# Antibody Fv variants against IsdG

The target was the heme-degrading monooxygenase IsdG from Listeriaceae.

Target sequence: MIIVTNTIRIEPGFGERVIAQFTDGNASKNIADVEGFLGFELWHNQSAEEYEEVVVTSRWESDEAQKNWVKSKQFKEAHGRTKDTRHQKEQREGIISSSIDRYNVVHEQLPL

Starting Fv, numbered sequentially along its heavy and light chains: VH: QVQLQESGPGLVKPSQTLSLTCSFSGFSLSDSVIYAGWIRQPSGKGLEWLAYINYTNYKLYNPSLKSRLTISKDTSKNQVSLKITSVTAADTAVYFCARLLDWTFDYWGQGTLVTVSS VL: DIQMTQSTSSLSASVGDRVTITCRASQRVGINLAWYQQKPGKAVKLLIYYTEVLESGVPSRFSGSGSGTDYTLTISSLQQEDFATYFCQQNYDPHFTFGQGTKLEIK

In silico complex, binder last:
């Protein structure tokens, strides 16, 4: 199992709008049935003075499953990378930057 | 049919302000959540990112040039502009505007050469 | 800032060759790497984003790979239209930086 994080820096006050883009958008709908997808969650940190931070974490059975998703038509549609979606009005409002990291899950302890 | 076209002065004297304009066609800045940026290339050299501007007018500048750069947009004219103050010969380059999508530049203009010379 | 290094400034090859162009980051950038093609008199073209994902309309002979700090662009069978300069770009840090470029020339 791997975890993929997208760490997003956001202009102060835009955090809720950015969160809505992931919870109410086509990306949430398009990913739900993808092979090897195990779920995602959003982490929101408002404590920084110059920016807010949202981390979108997704869980995948394998690195290959996540790479197949990123190359898929469904991913490209959700991210405005197809001809018919490229100029869609997107709720990218307030995003300063994003960076993506990958982690192998090497240990998990569940409650008793 | 998205196109970006740079317009610039061609020749600028040292110590003056260089002004560049990027005109967009095939979509409207007022109807889109668009990020746009500027990149330059000195002759025979690599690409240097200068600045971007987002939908909400948030601006980010290359830190080595920040004190001399101003990016702005005019949605009524469908344009993004860049100013560079106090130019020297080191500012001689081809200047590109480009659209920023998911932190990559998916559409570029053809570039405009600006020469700084006395 | 993150330095991007393309150690080879110029590379000669023939039509039909397999060509590999390399790019090294001064720190880890993960998958946050893109490749661009520049030809004289033409707009710069995005080829690859997220290290290995082809932009729409890019021929399948182009591929990208890499992880950590070391990245490659491969052209599996070089075509006449592929003679150009190629740049890598990191977007891990919002202060975007590019490699110096690798010019691919006809042999």
């Amino acid at each position: 199992m791997i975890i993929v994080t997208n760490t997003i820096r956001i202009e102060p006050g835009f955090g809720e709008r950015v969160i809505a883009q992931f919870t109410d958008g086509n990306a949430s709908k398009n990913i739900a049935d993808v092979e090897g997808f195990l779920g995602f969650e959003l982490w929101h940190n408002q404590s920084a003075e110059e920016y807010e931070e949202v981390v979108v974490t997704s869980r995948w059975e394998s690195d290959e499953a996540q790479k197949n998703w990123v190359k898929s038509k469904q991913f490209k549609e959700a991210h405005g990378r197809t001809k018919d979606t490229r100029h869609q009005k997107e709720q990218r409002e307030g995003i300063i930057s994003s960076s993506i990291d990958r982690y192998n899950v090497v240990h998990e302890q569940l409650p008793l | 049919q998205v196109q970006l076209q740079e317009s610039g002065p061609g020749l600028v004297k040292p110590s003056q302000t260089l002004s560049l304009t990027c005109s967009f066609s095939g979509f409207s800045l007022s109807d889109s959540v668009i990020y746009a940026g500027w990149i330059r290339q000195p002759s025979g050299k690599g690409l240097e990112w200068l600045a971007y501007i987002n939908y909400t007018n948030y601006k980010l500048y290359n830190p080595s040039l920040k004190s001399r750069l101003t990016i702005s947009k005019d949605t009524s004219k469908n344009q993004v502009s860049l100013k560079i103050t106090s130019v020297t010969a080191a500012d001689t380059a081809v200047y590109f505007c480009a659209r920023l999508l998911d932190w990559t530049f998916d559409y570029w203009g053809q570039g405009t050469l600006v020469t700084v010379s006395s | 800032d993150i330095q991007m290094t393309q150690s080879t400034s110029s590379l000669s090859a023939s039509v039909g060759d397999r060509v590999t162009i390399t790019c090294r980051a001064s720190q880890r950038v993960g998958i946050n790497l893109a490749w661009y093609q520049q030809k004289p008199g033409k707009a710069v073209k995005l080829l690859i984003y997220y290290t290995e994902v082809l932009e729409s309309g890019v021929p399948s002979r182009f591929s990208g790979s890499g992880s950590g700090t070391d990245y490659t662009l491969t052209i599996s069978s070089l075509q006449q239209e592929d003679f150009a300069t190629y740049f890598c770009q990191q977007n891990y840090d919002p202060h975007f930086t590019f490699g110096q470029g690798t010019k691919l020339e006809i042999k």

All structures and binding outcomes here were computed, not measured.

1. Light N91Y, in CDR-L3, was predicted to strengthen binding over the starting design, and the variant became the reference, meaning the best design so far. Asparagine and tyrosine alike only grazed target S98. Elsewhere, heavy D102 lost its salt bridge with target R81, and light N32 stopped resting against target I100. These contacts did not explain the gain.

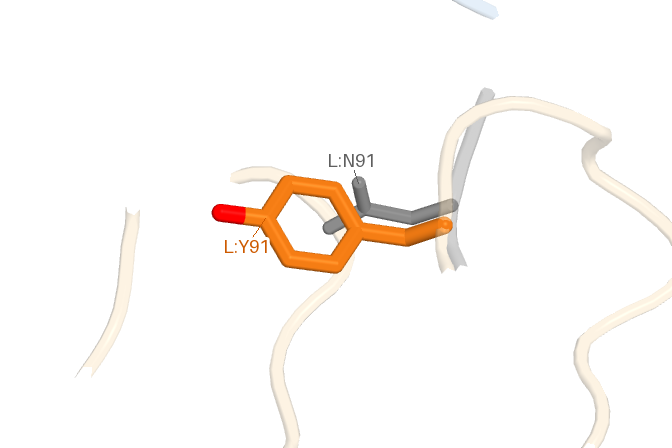
Light N91Y, with the old side chain gray and the new one orange; target residues are blue in close-ups, but none is near enough to appear here. Throughout, dashed lines are the polar contacts of just the one model drawn; the text follows the consensus of the predictions, so the two can differ.

2. Heavy Y35Q left predicted binding about the same, so the reference stood. In CDR-H1, the tyrosine had hydrogen-bonded to the backbone of target R92 and I95, whereas the shorter glutamine only brushed I95. Light N32 regained its packing against target I100. Either the tyrosine's bonds contributed little, or their loss was offset.

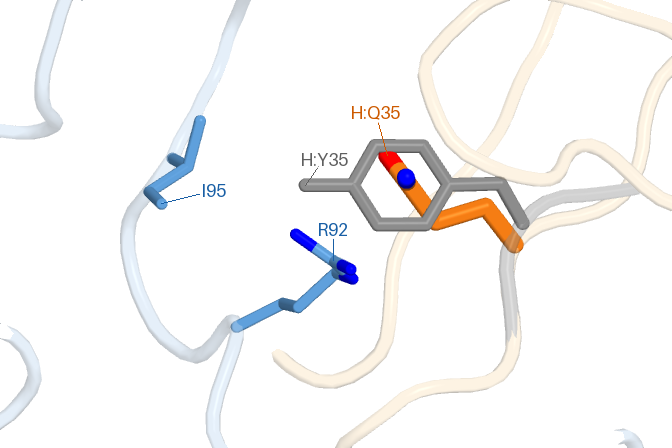
Heavy Y35Q beside target R92 and I95.

3. Together, heavy V33S and light G30S were predicted to strengthen binding, and both entered the reference. In CDR-H1, the valine had lain against target R92 and E93; the serine instead hydrogen-bonded to the backbone of target Q88 and touched K89 and Q91. In CDR-L1, the glycine had made no lasting contact, while its replacement bonded to the backbone of target I100, against which light N32 also packed again. Small hydroxyl side chains plausibly suited the accessible backbone at both sites, but neither edit could be credited alone.

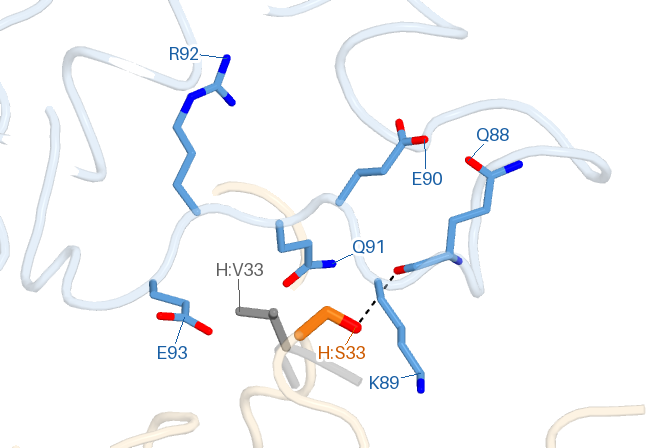
Heavy V33S with target Q88, K89, E90, Q91, R92 and E93.

4. Heavy N54T, in CDR-H2, was also carried forward because it strengthened predicted binding. The asparagine's hydrogen bond to target E11 disappeared, and the threonine only skimmed target E11, I95 and I96. The gains lay along the target strand: heavy L60 met I96, heavy W103 packed against S98, and light Y92 exchanged its packing against S99 for a backbone hydrogen bond. The compact threonine may have helped by letting other residues settle onto that strand.

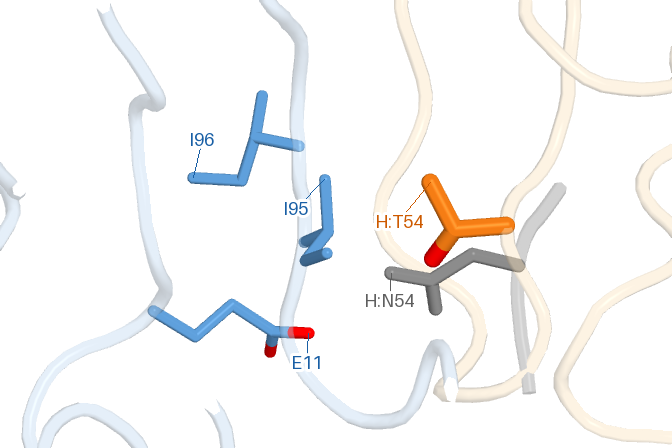
Heavy N54T near target E11, I95 and I96.

5. With heavy Y35F, predicted binding hardly moved, and the edit was not kept. Removing the hydroxyl removed the hydrogen bonds to the backbone of target R92 and I95, leaving the ring in faint contact with I95. Since glutamine had also been tolerated, these bonds appeared dispensable, however convincing they looked in the model.

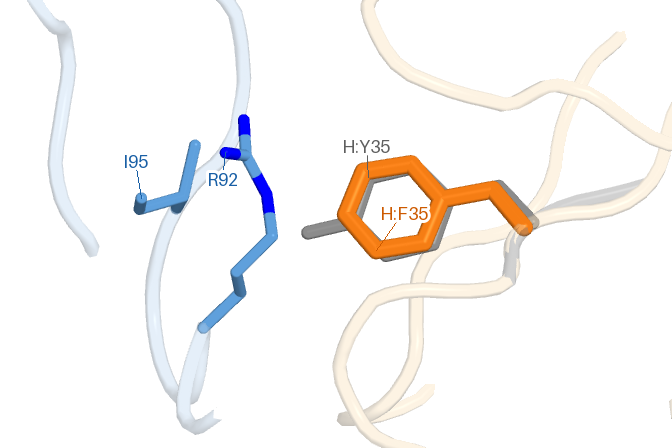
Heavy Y35F alongside target R92 and I95.

6. Heavy L101Y, in CDR-H3, was predicted neither to strengthen nor to weaken binding, and the reference kept its leucine. Both side chains rested against target R86. The tyrosine added hydrogen bonds to the backbone of target H79 and G80, along with packing against G80. However, light E52 and V53 no longer packed against target K71, so a gain at the target's loop may have been cancelled at its helix.

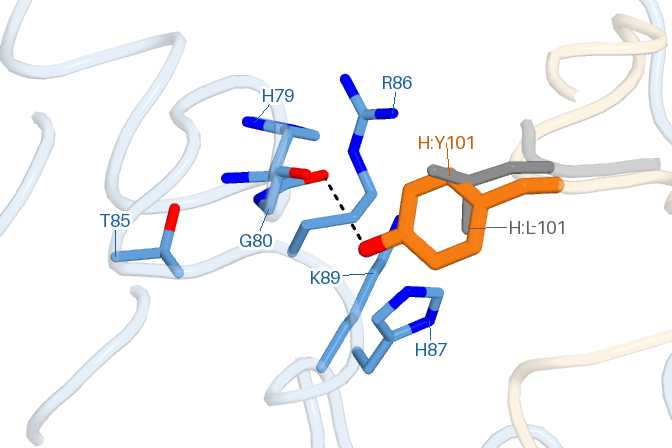
Heavy L101Y among target H79, G80, T85, R86, H87 and K89.

7. Predicted binding stayed level with the reference after heavy Y58T, which was set aside. The CDR-H2 tyrosine had lain against target E11 and I96. Threonine preserved the I96 contact and hydrogen-bonded to E11, while heavy R99 gained packing against target R86. A small polar residue seemed able to stand in for the ring here.

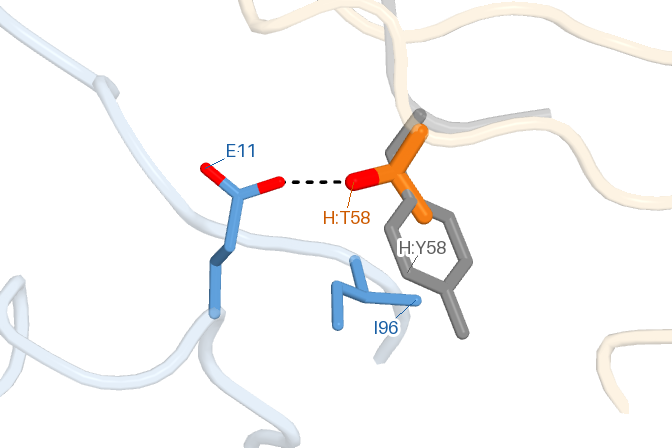
Heavy Y58T next to target E11 and I96.

8. The pairing of heavy D31S with light Y92P was predicted to weaken binding greatly, and both were dropped. Heavy D31, in CDR-H1, had only grazed target H87, Q88 and K89, and serine found no stable partner. Light Y92, in CDR-L3, had made a backbone hydrogen bond to target S99 and had both bonded to and packed against target D101; proline merely brushed target S98. CDR-L1 suffered too: light R28 lost its salt bridge with target D101, while light I31 lost its packing and light N32 its hydrogen bond at target I100. New packing by heavy D102 and light S30 did not compensate. Proline, which lacks both the aromatic ring and a backbone NH, was the likelier cause, although the step did not isolate it.

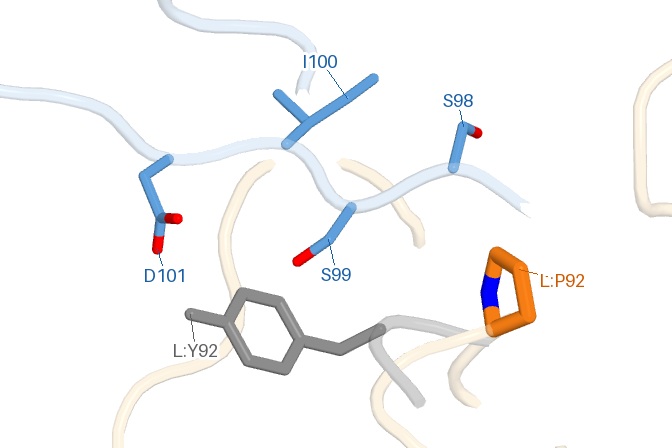
Light Y92P with target S98, S99, I100 and D101.

9. Heavy T54F weakened predicted binding, so threonine stayed. Phenylalanine packed directly against target I96, which the threonine had scarcely reached, and light Y92 gained packing against target S99. But heavy Y52 lost its hydrogen bond to the backbone of target I96, and heavy L60 lost its contact with the same residue. The ring probably crowded out its neighbours, consistent with compact threonine faring better than either asparagine or phenylalanine.

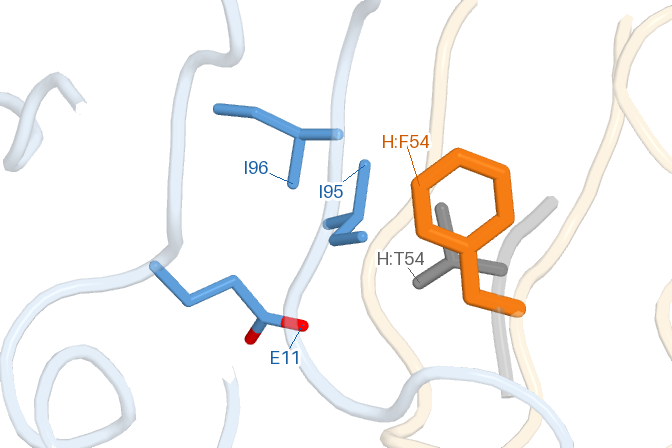
Heavy T54F beside target E11, I95 and I96.

10. A large weakening of binding was predicted for heavy S32N combined with light S30L, and neither was retained. Each serine had hydrogen-bonded to the target backbone, heavy S32 at R92 and light S30 at I100. The asparagine made no persistent contact, and the leucine lay against target D101, putting a nonpolar group beside a carboxylate. Light Y92 also lost its backbone bond to target S99. New heavy-chain contacts, including a salt bridge from heavy D102 to target K89, were not enough. The lost backbone bonds offered a plausible explanation, with each edit's share unresolved.

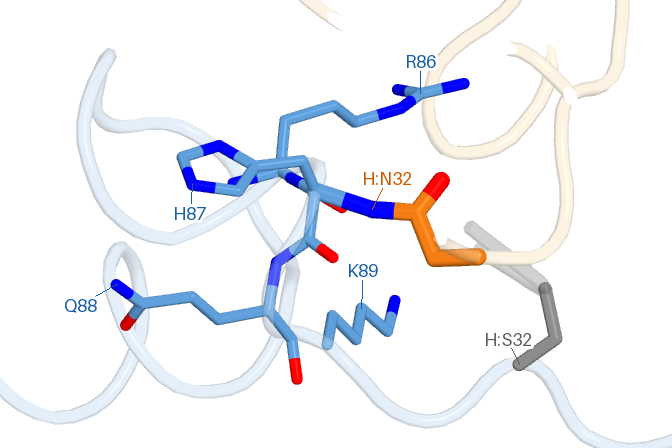
Heavy S32N near target R86, H87, Q88 and K89, with the old binder laid onto the new pose.

11. Heavy L101G and light R28W jointly made no clear difference to predicted binding, leaving the reference in place. Glycine gave up the leucine's packing against target R86 and only skimmed target R81 and R92. In CDR-L1, tryptophan replaced the arginine's salt bridge to target D101 with a hydrogen bond. Heavy S33 gained a backbone hydrogen bond to target R92, and heavy D102 reached target H79. Both positions looked adaptable, though opposing effects could have been hidden in the pair.

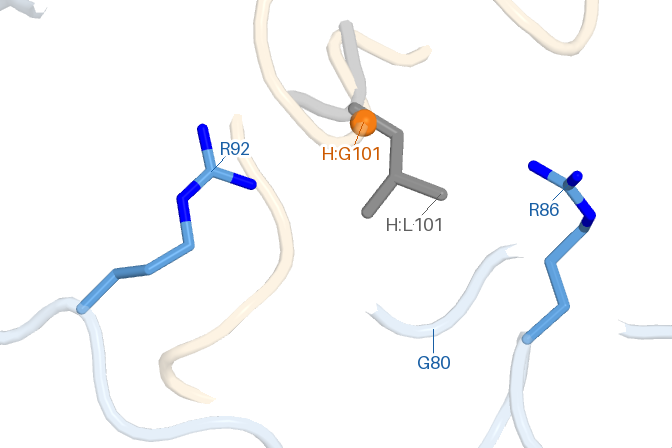
Heavy L101G with target G80, R86 and R92.

12. Heavy Y58W was predicted to bind about as well as the reference and was not adopted. The larger ring kept the contacts with target E11 and I96 and extended to target P12 and Y51, while heavy R99 packed against target R86. With threonine, tyrosine and tryptophan all faring alike, covering more surface here seemed to bring little benefit.

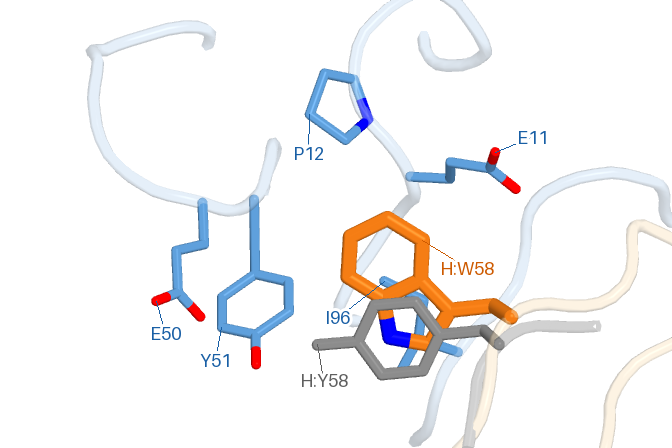
Heavy Y58W among target E11, P12, E50, Y51 and I96.

13. The edit heavy L60A had no appreciable effect on predicted binding, and leucine remained in the reference. Alanine at this CDR-H2 position no longer reached target I96, and heavy W103 lost its packing against target S98. Both contacts had appeared in step 4, so their loss without penalty suggested that they did not by themselves account for that gain.

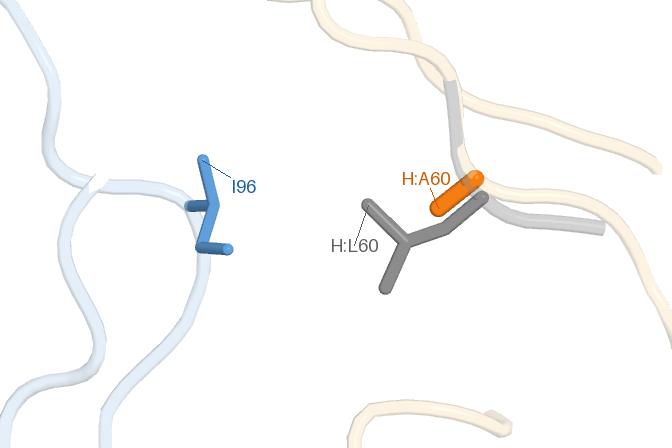
Heavy L60A beside target I96.

14. Predicted binding was essentially unchanged by heavy S32E, which was not carried forward. The CDR-H1 serine's hydrogen bond to the backbone of target R92 gave way to a glancing contact with target H87, and heavy S33 packed against target Q91. That bond therefore seemed expendable. This pointed toward light S30L as the main problem in step 10, although asparagine at heavy 32 need not behave like glutamate.

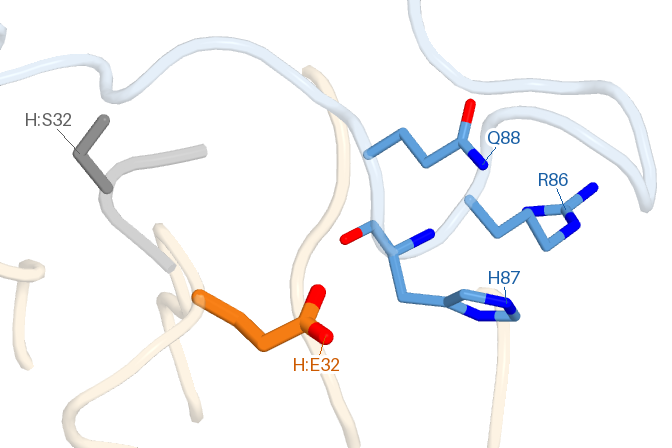
Heavy S32E near target R86, H87 and Q88, with the old binder superimposed on the new pose.

15. Heavy S30D and heavy W103L together were predicted to weaken binding and were discarded. In CDR-H1, aspartate formed a salt bridge with target K89, where serine had lacked a regular partner. In CDR-H3, tryptophan had spanned target I95, I96, S97 and S98 and hydrogen-bonded to S98; leucine kept only the packing against S97 and S98. Light N32 also lost its packing against target I100, though heavy S32, heavy D102 and light Y92 gained contacts. Losing the broad indole and its hydrogen bond probably outweighed the new charge pair, but the edits were not tested separately.

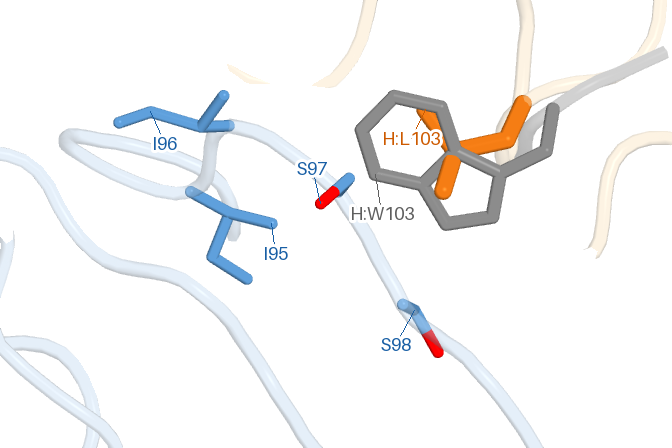
Heavy W103L with target I95, I96, S97 and S98.

16. Light E55K, a charge reversal in CDR-L2, weakened predicted binding, and the reference kept glutamate. That glutamate had formed a salt bridge with target R86, whereas lysine held no stable contact. Light Y92 also slipped from a backbone hydrogen bond with target S99 to simple packing. A positive side chain was presumably unwelcome near target R81 and R86.

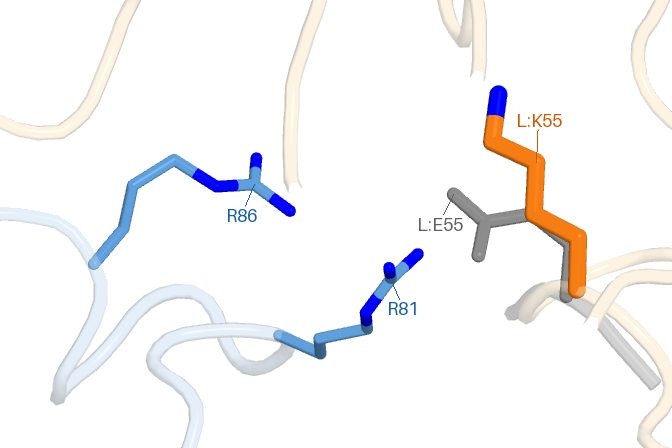
Light E55K alongside target R81 and R86.

17. Light S30M with light Y49Q was predicted to weaken binding sharply, and neither edit was kept. Methionine lost the serine's hydrogen bond to the backbone of target I100 and lay against target D101. At the framework position, glutamine replaced the tyrosine's packing against target R81 with a hydrogen bond. Light Y92 again traded its backbone bond to target S99 for packing. The resemblance to step 10 suggested that a larger nonpolar residue at light 30 disturbed the fit along the strand, although light Y49Q may have contributed.

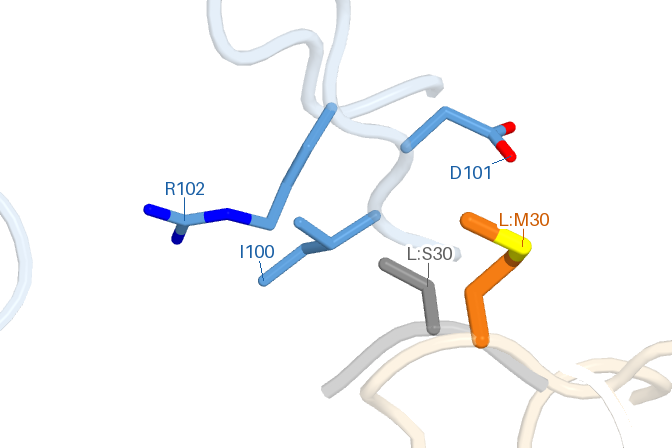
Light S30M next to target I100, D101 and R102.

The best design overall was the reference set in step 4, carrying heavy V33S and N54T with light G30S and N91Y. It was predicted to bind far more strongly than the starting design, and its interface was modelled with confidence.

Final sequences: VH: QVQLQESGPGLVKPSQTLSLTCSFSGFSLSDSSIYAGWIRQPSGKGLEWLAYITYTNYKLYNPSLKSRLTISKDTSKNQVSLKITSVTAADTAVYFCARLLDWTFDYWGQGTLVTVSS VL: DIQMTQSTSSLSASVGDRVTITCRASQRVSINLAWYQQKPGKAVKLLIYYTEVLESGVPSRFSGSGSGTDYTLTISSLQQEDFATYFCQQYYDPHFTFGQGTKLEIK

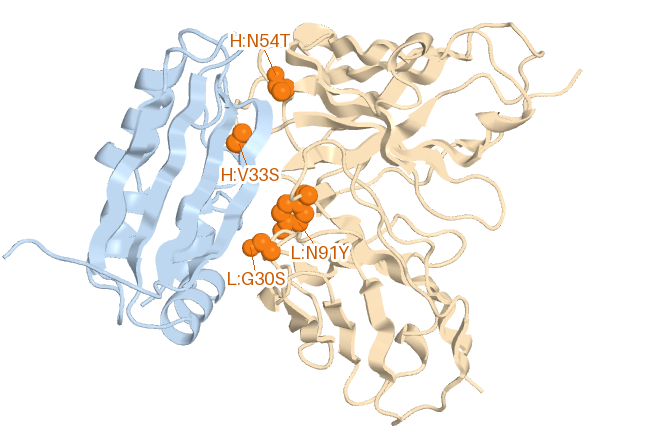
The whole final complex, with the target pale blue, the binder pale orange and the side chains that differ from the start as orange spheres.

The predictions favored a binder that followed the target strand from I96 to R102. That meant a broad aromatic hydrogen-bond donor at heavy W103, light Y92 against target S99 and D101, and a small polar residue such as light S30 at the backbone of target I100. The evidence for each came from paired edits. Single edits supported compact threonine at heavy 54, tyrosine at light 91 for reasons the contacts did not reveal, and an acidic residue at light 55 facing target R86. Other acidic residues, never varied, also met basic partners: heavy D102 and D106 paired with target R81 and R86, respectively, and light E52 with target K67 and K71.

Heavy 32, 35, 58, 60 and 101 each accepted at least one substitution without a predicted gain or loss, so added or missing contacts there were a poor guide. The predictions disfavored a bulky ring at heavy 54 and a positive charge at light 55. With less certainty about the edit responsible, they also argued against proline at light 92, leucine or methionine at light 30, and shrinking heavy W103 to leucine.